# Mutating an antibody Fv against a DUF3006 protein

The target is a DUF3006 domain-containing protein from Bacillota: MGKYGWDSKIGDLLADERCVAVFKEILPAALESPLLKLVKGKPVGVVLDSQKKIPQEKRDALKAALEAIE

The starting Fv is: VH: QVQLVQSGAEVKKPGASVKVSCKASGYDFKTYDINWMRQAPGQGLEWMGWIKPSSGQTKYADKFQGRVTFTLDTSISTAYMELSRLRSDDTAVYYCARAAIFTFELRYWGQGTLVTVSS VL: DVVMTQSPLSLPVTLGQPASISCRSSQSLVDSDGDNYLHWYLQKPGQSPQLLIYKASTRFSGVPDRFSGSGSGTDFTLKISRVEAEDVGVYYCMQSLQFPYTFGQGTKLEIK

A model of the two together, with the target as the first chain:
């Protein structure tokens, strides 16, 4: 159904402007992180679930929004 | 729709400066870098540098270092390129373009601004 | 600077026939994650350049599927499976791996 999920590579997500908009809405600080380029080849779920400072509710919201993108 | 609209054509004398504007719309201005290129008549494309609207950080191609300045007015989503000490071989169409985040391909281009430098 | 060399510089093509454009870089354009920082643009007469292909082989949104890109490292190819009149213009390859970003000289595609 959807084009993206928690297994999607960060680099693939951020090549799609719809995904960029979702990140800006839910986790804007992630787009400004100096680590972003270093993890572009990693699944978004692996990276974000390792970040204990990010509330679970934000991670869940981001996952749902990404999965809704056709 | 993502759109980059540039200021109109300019005619300048050698030794003068020119400032070209690039107004962005249809996206969050701070998210993507603005690159500047030029194209002399009948010639290929030449990269001049970029500016990050998120921070104001700039990178200039060495050829233009010391003569070019990139600036922003984020309140009107506009980038500027100023080229000083103009000479006749600066005659070109100047373009702004919006780069992608990781691989920096230039996805959206302004319409171009002809700058003519003649005595 | 990374030198980008296109071949041919002039490409007359019969409508409906395939076309192929080569781009070679003086250094590898593959980064540590395996992506090629090589992009293709078309500049139609009197227009700004427009993106066709990025990362060597990925078609940009709205670009017809008769355009395809291939290659890796230093040797890249843009192909048009069936040339149409609207494909006329100058094609540029560009590298974005190292500063300064550099373009090929351009390939002028014309209908003969």
């Amino acid at each position: 159904m959807g084009k993206y999920g928690w297994d999607s590579k960060i680099g693939d997500l951020l090549a799609d402007e719809r995904c960029v908009a979702v990140f800006k809405e839910i986790l804007p600080a992630a787009l400004e992180s100096p680590l972003l380029k270093l993890v572009k080849g990693k699944p978004v779920g692996v990276v974000l679930d390792s970040q204990k400072k990010i509330p679970q509710e934000k991670r869940d919201a981001l996952k749902a929004a990404l999965e809704a993108i056709e | 729709q993502v759109q980059l609209v540039q200021s109109g054509a300019e005619v300048k004398k050698p030794g003068a400066s020119v400032k070209v504007s690039c107004k962005a719309s249809g996206y969050d201005f701070k998210t993507y870098d603005i690159n500047w290129m030029r194209q002399a008549p009948g010639q290929g494309l030449e990269w001049m540098g970029w500016i990050k609207p998120s921070s104001g950080q700039t990178k200039y191609a060495d050829k233009f270092q010391g003569r070019v300045t990139f600036t922003l007015d984020t309140s009107i989503s506009t980038a500027y390129m100023e080229l000083s000490r103009l000479r006749s071989d600066d005659t070109a169409v100047y373009y702004c373009a919006r780069a992608a985040i990781f691989t920096f391909e230039l996805r959206y281009w302004g319409q171009g601004t002809l700058v003519t430098v003649s005595s | 600077d990374v030198v980008m060399t296109q071949s041919p510089l002039s490409l007359p093509v019969t409508l409906g026939q395939p076309a192929s454009i080569s781009c070679r870089s003086s250094q590898s354009l593959v980064d540590s994650d395996g992506d090629n920082y090589l992009h293709w643009y078309l500049q139609k007469p009197g227009q700004s350049p427009q993106l066709l292909i990025y990362k060597a082989s990925t078609r940009f949104s709205g670009v017809p599927d008769r355009f395809s890109g291939s290659g890796s490292g230093t040797d890249f190819t843009l192909k048009i499976s069936r040339v149409e009149a609207e494909d006329v213009g100058v094609y540029y390859c560009m590298q974005s791996l190292q500063f300064p970003y550099t373009f090929g000289q351009g390939t002028k595609l014309e209908i003969k």

The site is largely helical, with hydrophobic target residues (Leu14, Val20, Leu36) among charged ones (Glu17, Lys24, Glu32, Lys37, Lys40). Numbering runs sequentially along each chain and follows no antibody scheme.

All structures and binding effects here are model predictions, not experimental findings. Each mutant is built on and compared with the reference, the best design so far.

## Charged contacts and the CDR-H3 tip

Problem: VH Asp28 forms a salt bridge with target Lys24, and VH Arg107 hydrogen-bonds to the backbone of target Ala15. What do VH D28Y and R107E do together?

Solution: Predicted affinity falls, and the model finds no reliable pose. Losing either contact could be responsible, as could placing a negative charge near target Glu17.

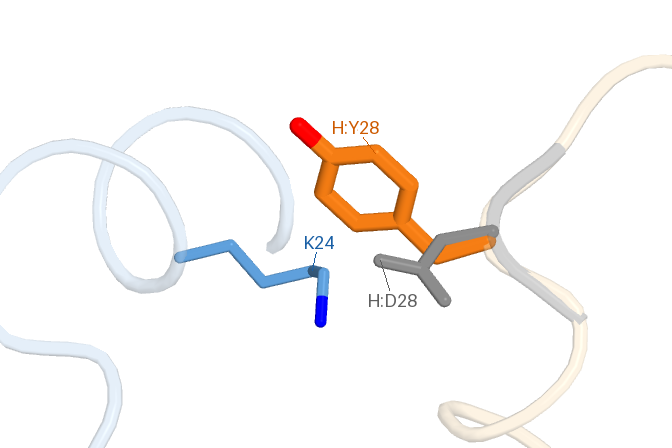
VH D28Y, laid onto the reference pose beside target Lys24, with the old side chain gray, the new one orange and the target blue. Dashes in these pictures mark polar contacts in a single prediction; the discussion ignores those that don't recur across predictions.

Problem: VH Phe102 rests against target Ile10, Gly11, Leu14, Leu36, Lys37 and Lys40, while VL Asp33 pairs with that same Lys40. How does VH F102Y with VL D33E fare?

Solution: The mutant is a poorer predicted binder, with an uncertain placement. The added hydroxyl may suit the hydrophobic surface badly, or the longer acid may misplace its charge.

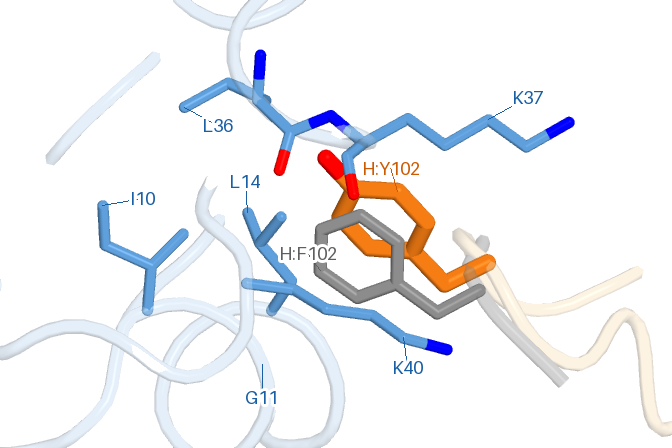
VH F102Y among target Ile10, Gly11, Leu14, Leu36, Lys37 and Lys40.

Problem: VL Asp35, in CDR-L1, only grazes target Lys40. What follows from VL D35Y?

Solution: The Fv is predicted to bind more weakly. No dependable pose emerges, but an acid near lysine plausibly supplies an attraction that a bulky, neutral ring cannot.

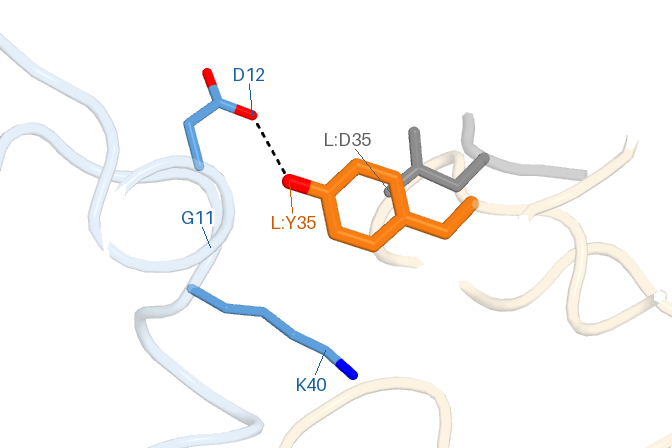
VL D35Y near target Gly11, Asp12 and Lys40.

Problem: The ring of VH Phe102 spans the target from Ile10 and Leu14 to Leu36 and Lys40. What does VH F102V do?

Solution: Predicted affinity rises, and this mutant becomes the reference. Valine keeps contact with target Leu14, Leu36 and Lys40, and VH Ser54 gains a hydrogen bond to target Glu32. A smaller hydrophobic side chain may let the Fv seat better.

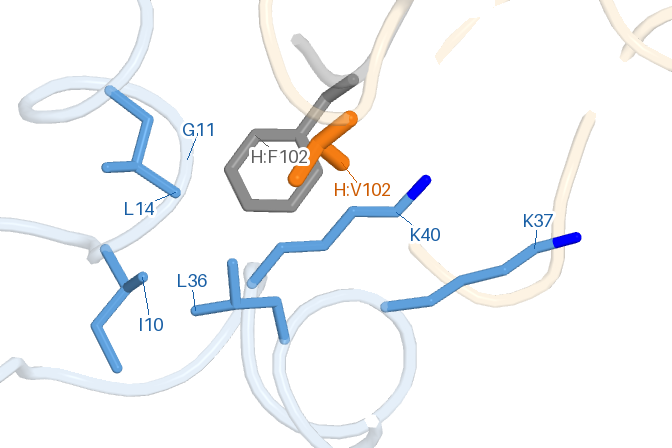
VH F102V with target Ile10, Gly11, Leu14, Leu36, Lys37 and Lys40.

Problem: VL Asp31 makes a salt bridge with target Lys40. What is the effect of VL D31E?

Solution: The mutation is predicted to be harmless, but brings no gain and is not kept. The glutamate lies against target Lys37, as does VL Tyr37 now, while VL Asp35 pairs with target Lys40. The neighboring acids seem able to cover for one another.

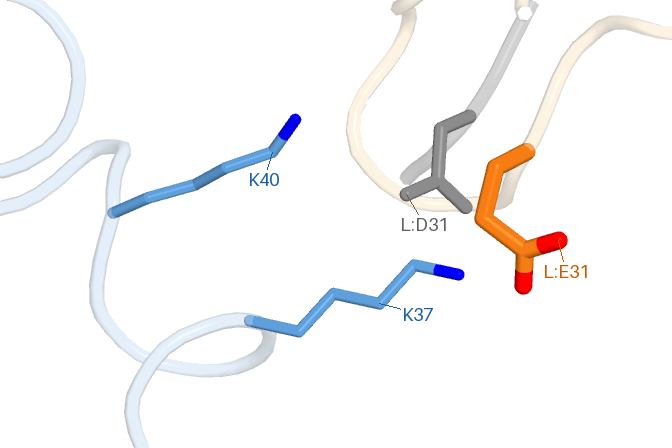
VL D31E beside target Lys37 and Lys40.

Problem: VH Arg98, at the base of CDR-H3, forms a salt bridge with target Glu17. How does VH R98S compare?

Solution: It is far less likely to bind, by the model, and has no trustworthy pose. Serine presumably lacks both the reach and the charge to engage the glutamate.

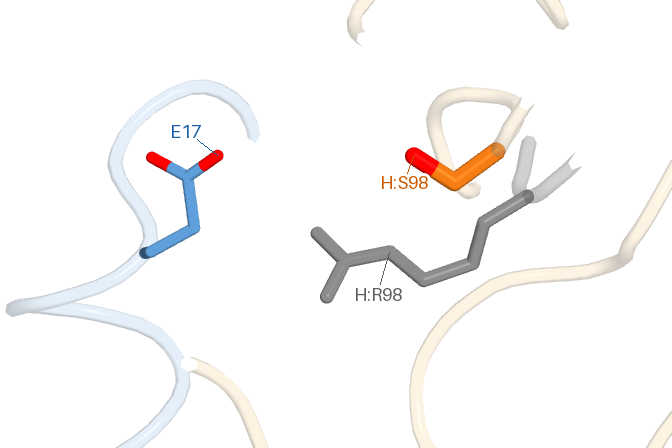
VH R98S beside target Glu17.

## The edges of the interface

Problem: VH Lys30, in CDR-H1, has no lasting contact with the target. What happens with VH K30T?

Solution: The mutant is a far better predicted binder and becomes the reference. Threonine hydrogen-bonds to target Lys24, and removing a positive charge near that lysine may also relieve repulsion. VH Tyr32 now meets target Val20, VL Asp35 pairs with target Lys40, and VL Tyr37 rests on target Lys37. In exchange, VH Asp28 loses its salt bridge, and VH Val102 and VL Asp33 stop packing against target Lys40.

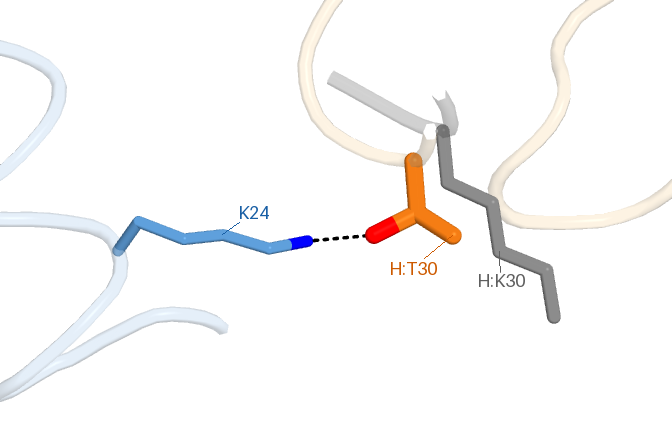
VH K30T next to target Lys24.

Problem: VL Leu97, in CDR-L3, just brushes target Lys37. What does VL L97F change?

Solution: Predicted affinity is about the same, so the reference stands. Phenylalanine makes equally marginal contact, which probably explains the indifference.

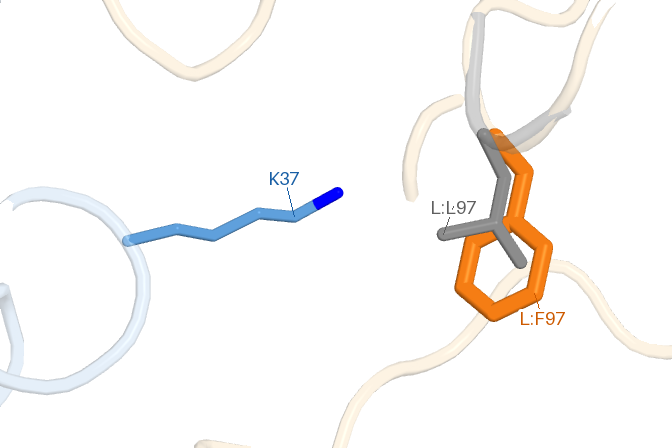
VL L97F near target Lys37.

Problem: VH Phe104 makes no consistent target contact, and VL Leu97 skims target Lys37. What results from combining VH F104D with VL L97F?

Solution: The mutant is predicted to bind more tightly, and both mutations enter the reference. Neither new residue holds a target contact, so the effect appears indirect. VH Arg107 gains a salt bridge to target Glu17, and VH Val102 trades target Leu14 for Lys37 and Lys40. Since VL L97F alone is neutral, VH F104D seems to make the difference, at least in its company, perhaps through attraction to the target's lysines.

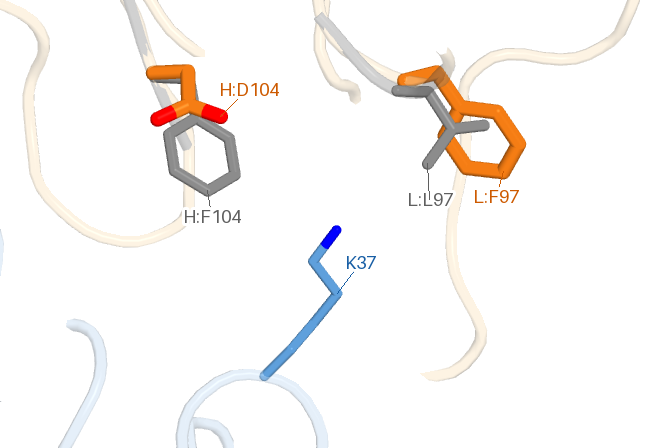
VL L97F and VH F104D with target Lys37.

## The hydrophobic patch and its neighbors

Problem: VH Ile101 sits on target Leu14 and Val20, while VH Tyr108 both touches and hydrogen-bonds to target Glu17. How do VH I101W and Y108N fare together?

Solution: Predicted affinity falls sharply. Tryptophan also reaches target Leu31 and Leu36, but asparagine leaves the target, and the contacts of VH Asp28 and Ser54 disappear. The large ring may displace the Fv, or the missing tyrosine may be costly; this mutant cannot separate the two.

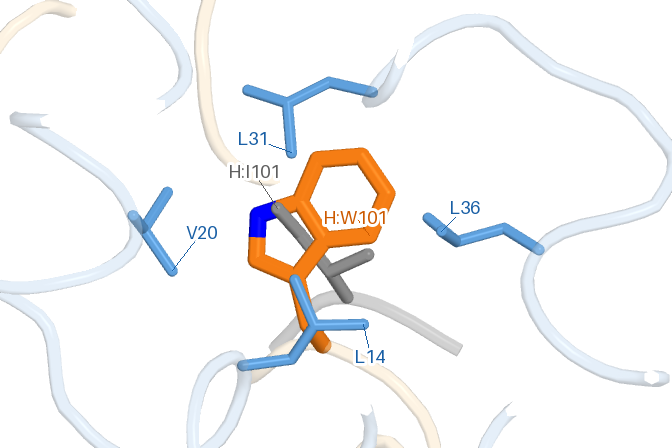
VH I101W among target Leu14, Val20, Leu31 and Leu36.

Problem: VH Asp28 lies against target Lys24. What is the effect of VH D28T?

Solution: Predicted binding is essentially unchanged, and the reference keeps aspartate. Threonine hardly reaches the lysine, suggesting that this contact matters little once the salt bridge is gone.

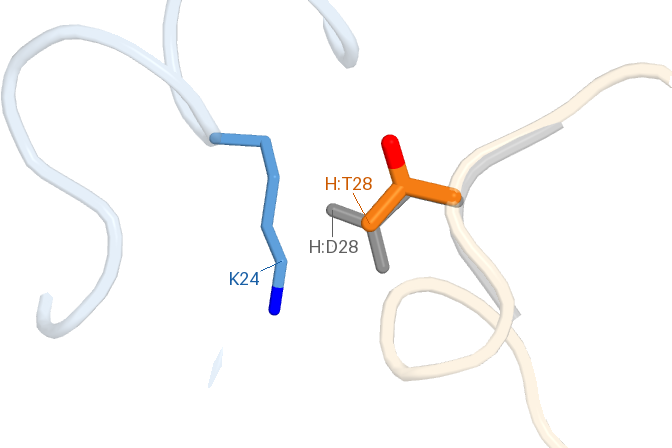
VH D28T beside target Lys24.

Problem: VH Arg98 now shares target Glu17 with VH Arg107, each forming a salt bridge. What does VH R98N do?

Solution: It gives a much poorer predicted binder. Asparagine makes no stable contact, and the bridge from VH Arg107 also disappears. VH Arg98 may therefore help hold its neighbor against the glutamate.

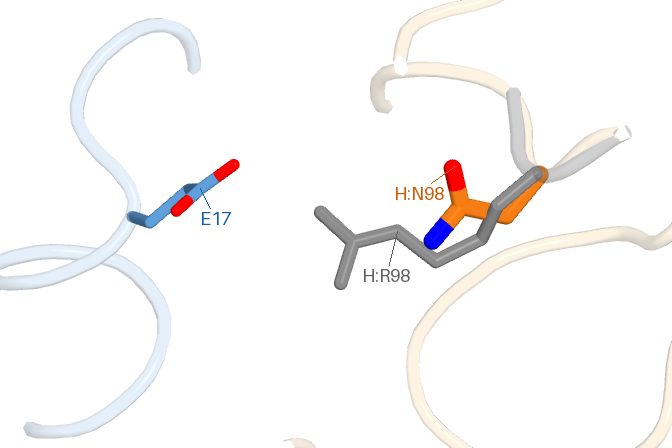
VH R98N beside target Glu17.

Problem: VH Asp28 touches target Lys24, and VH Ile101 covers target Leu14 and Val20. What comes of VH D28Q with I101N?

Solution: The pair is predicted to be very harmful, and the model cannot place the Fv reliably. Because VH position 28 tolerates threonine, a polar asparagine on the hydrophobic patch is the likelier cause, though neither mutation is tested alone.

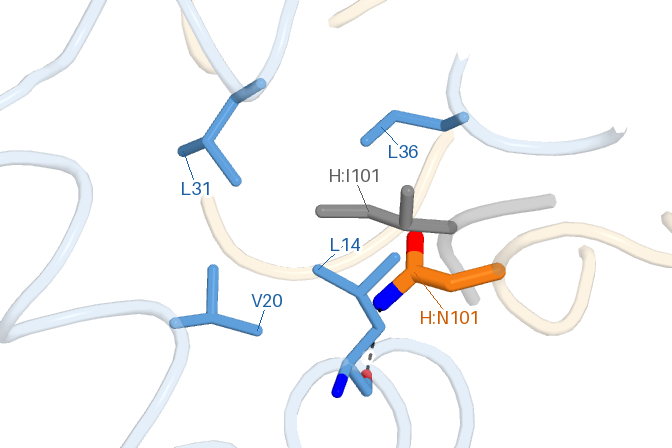
VH I101N with target Leu14, Val20, Leu31 and Leu36.

## Around target Lys37 and Lys40

Problem: VH Val102 nestles against target Leu36, Lys37 and Lys40. How does VH V102E compare?

Solution: The mutant is predicted to bind more weakly. Glutamate forms a salt bridge with target Lys37, but loses target Leu36, and VL Tyr37 comes off that lysine. The new ion pair apparently does not repay the lost nonpolar packing.

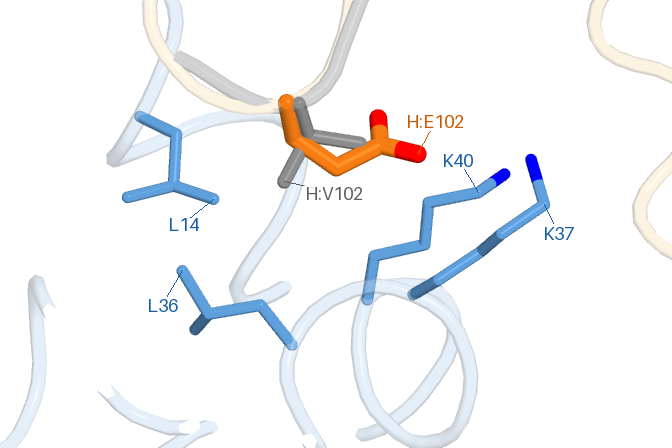
VH V102E among target Leu14, Leu36, Lys37 and Lys40.

Problem: VL Asp35 holds a salt bridge to target Lys40. What follows from VL D35W?

Solution: Predicted affinity falls. Tryptophan lies against target Gly11 and Lys40 without pairing charges. VH Val102 loses target Leu36 and Lys37, and VL Tyr37 loses its contact too. As with tyrosine here, lost charge and added bulk are both plausible causes.

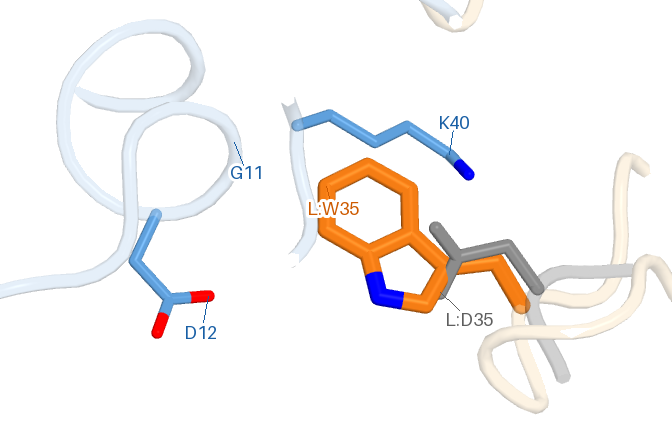
VL D35W near target Gly11, Asp12 and Lys40.

## The CDR-H3 base and the flanking loops

Problem: VH Arg98 and Arg107 both pair with target Glu17, and the latter also hydrogen-bonds to the backbone of target Ala15. What do VH R98K and R107L do together?

Solution: The mutant is much less likely to bind, by the model. Lysine keeps its salt bridge, but leucine makes no steady contact, and VH Tyr108 and Asp28 lose theirs. One positive charge seems insufficient to preserve this network, although either mutation could contribute.

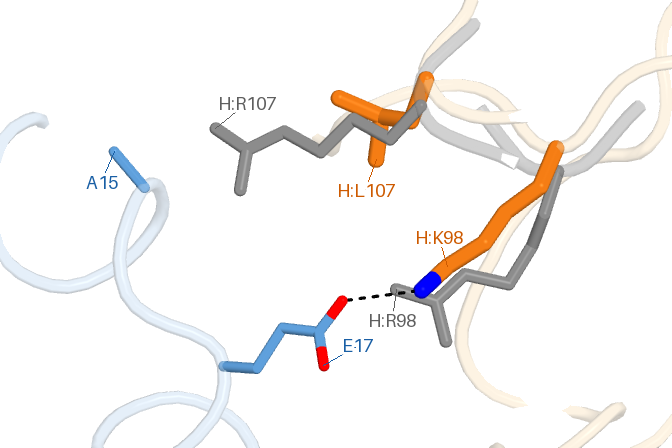
VH R107L and R98K with target Ala15 and Glu17.

Problem: VH Arg98 pairs with target Glu17, and VH Ile101 contacts target Leu14 and Val20. What is the result of VH R98Y with I101W?

Solution: The Fv is predicted to bind far more weakly. Tyrosine offers the glutamate only a hydrogen bond, and tryptophan covers target Val20, Leu31 and Leu36. Target Lys37 gains a salt bridge with VH Asp104 and a backbone hydrogen bond with VH Val102. Yet VH Asp28 and Ser54 detach, as in the other I101W mutant, so crowding may compound the lost charge.

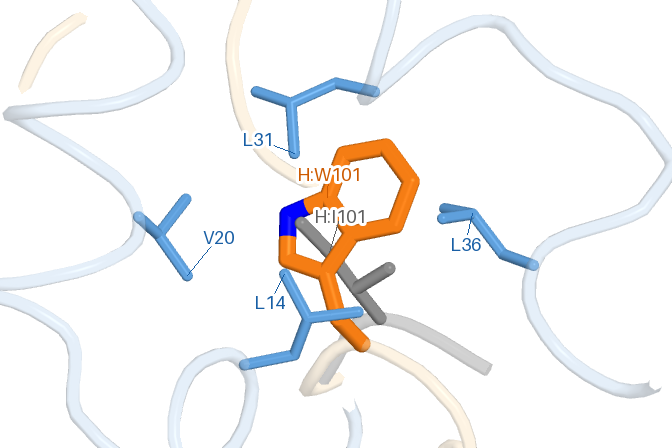
VH I101W beside target Leu14, Val20, Leu31 and Leu36.

Problem: VH Tyr32 leans on target Val20, and VL Tyr37 on target Lys37. How does VH Y32H with VL Y37R fare?

Solution: It is a far poorer predicted binder, with no convincing pose. Arginine may be repelled by the target's lysines, and histidine may cover the valine less well, but their separate effects are unknown.

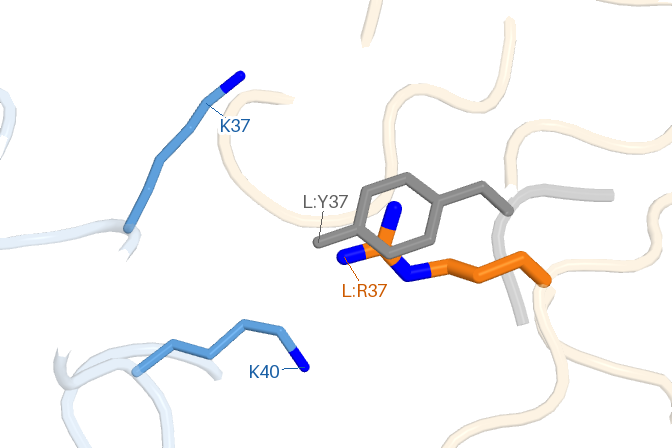
VL Y37R near target Lys37 and Lys40.

## The whole interface

The best design carries VH K30T, F102V and F104D with VL L97F. It is a far better predicted binder than the start, and its interface is modelled with confidence.

Its sequence is: VH: QVQLVQSGAEVKKPGASVKVSCKASGYDFTTYDINWMRQAPGQGLEWMGWIKPSSGQTKYADKFQGRVTFTLDTSISTAYMELSRLRSDDTAVYYCARAAIVTDELRYWGQGTLVTVSS VL: DVVMTQSPLSLPVTLGQPASISCRSSQSLVDSDGDNYLHWYLQKPGQSPQLLIYKASTRFSGVPDRFSGSGSGTDFTLKISRVEAEDVGVYYCMQSFQFPYTFGQGTKLEIK

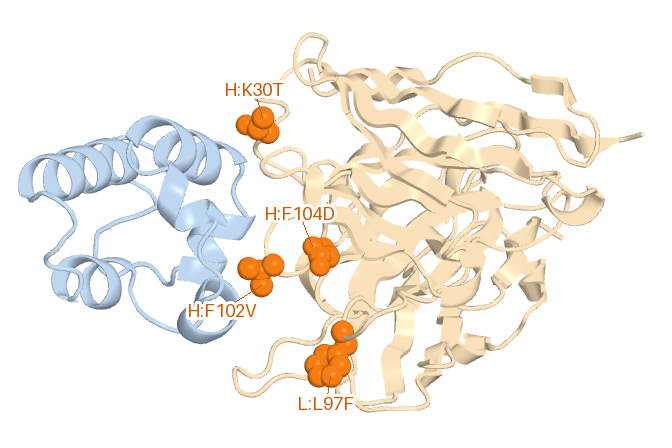
The final complex, with the target pale blue, the Fv pale orange and the side chains that differ from the start as orange spheres.

The predictions favor a compact hydrophobic center flanked by complementary charges. VH Ile101 and Val102 suit the surface formed by target Leu14, Val20 and Leu36, supported by VH Tyr32. Target Glu17 is best served by VH Arg98, Arg107 and Tyr108 together. Target Lys24 prefers a small, neutral hydrogen-bonding partner at VH position 30, while VH Ser54 reaches target Glu32. VL Asp31, Asp33 and Asp35 supply negative charge around target Lys40, and VL Tyr37 lies along target Lys37. An acid at VH position 104 appears to help indirectly.

The model disfavors replacing VH Arg98, lysine at VH position 30, a large ring or an acid at VH position 102, and aromatics at VL position 35. Evidence from double mutants also cautions, less directly, against bulky or polar residues at VH position 101 and against replacing VH Arg107 or the contacting tyrosines. An added contact is not enough to raise predicted affinity when it comes at the expense of this arrangement.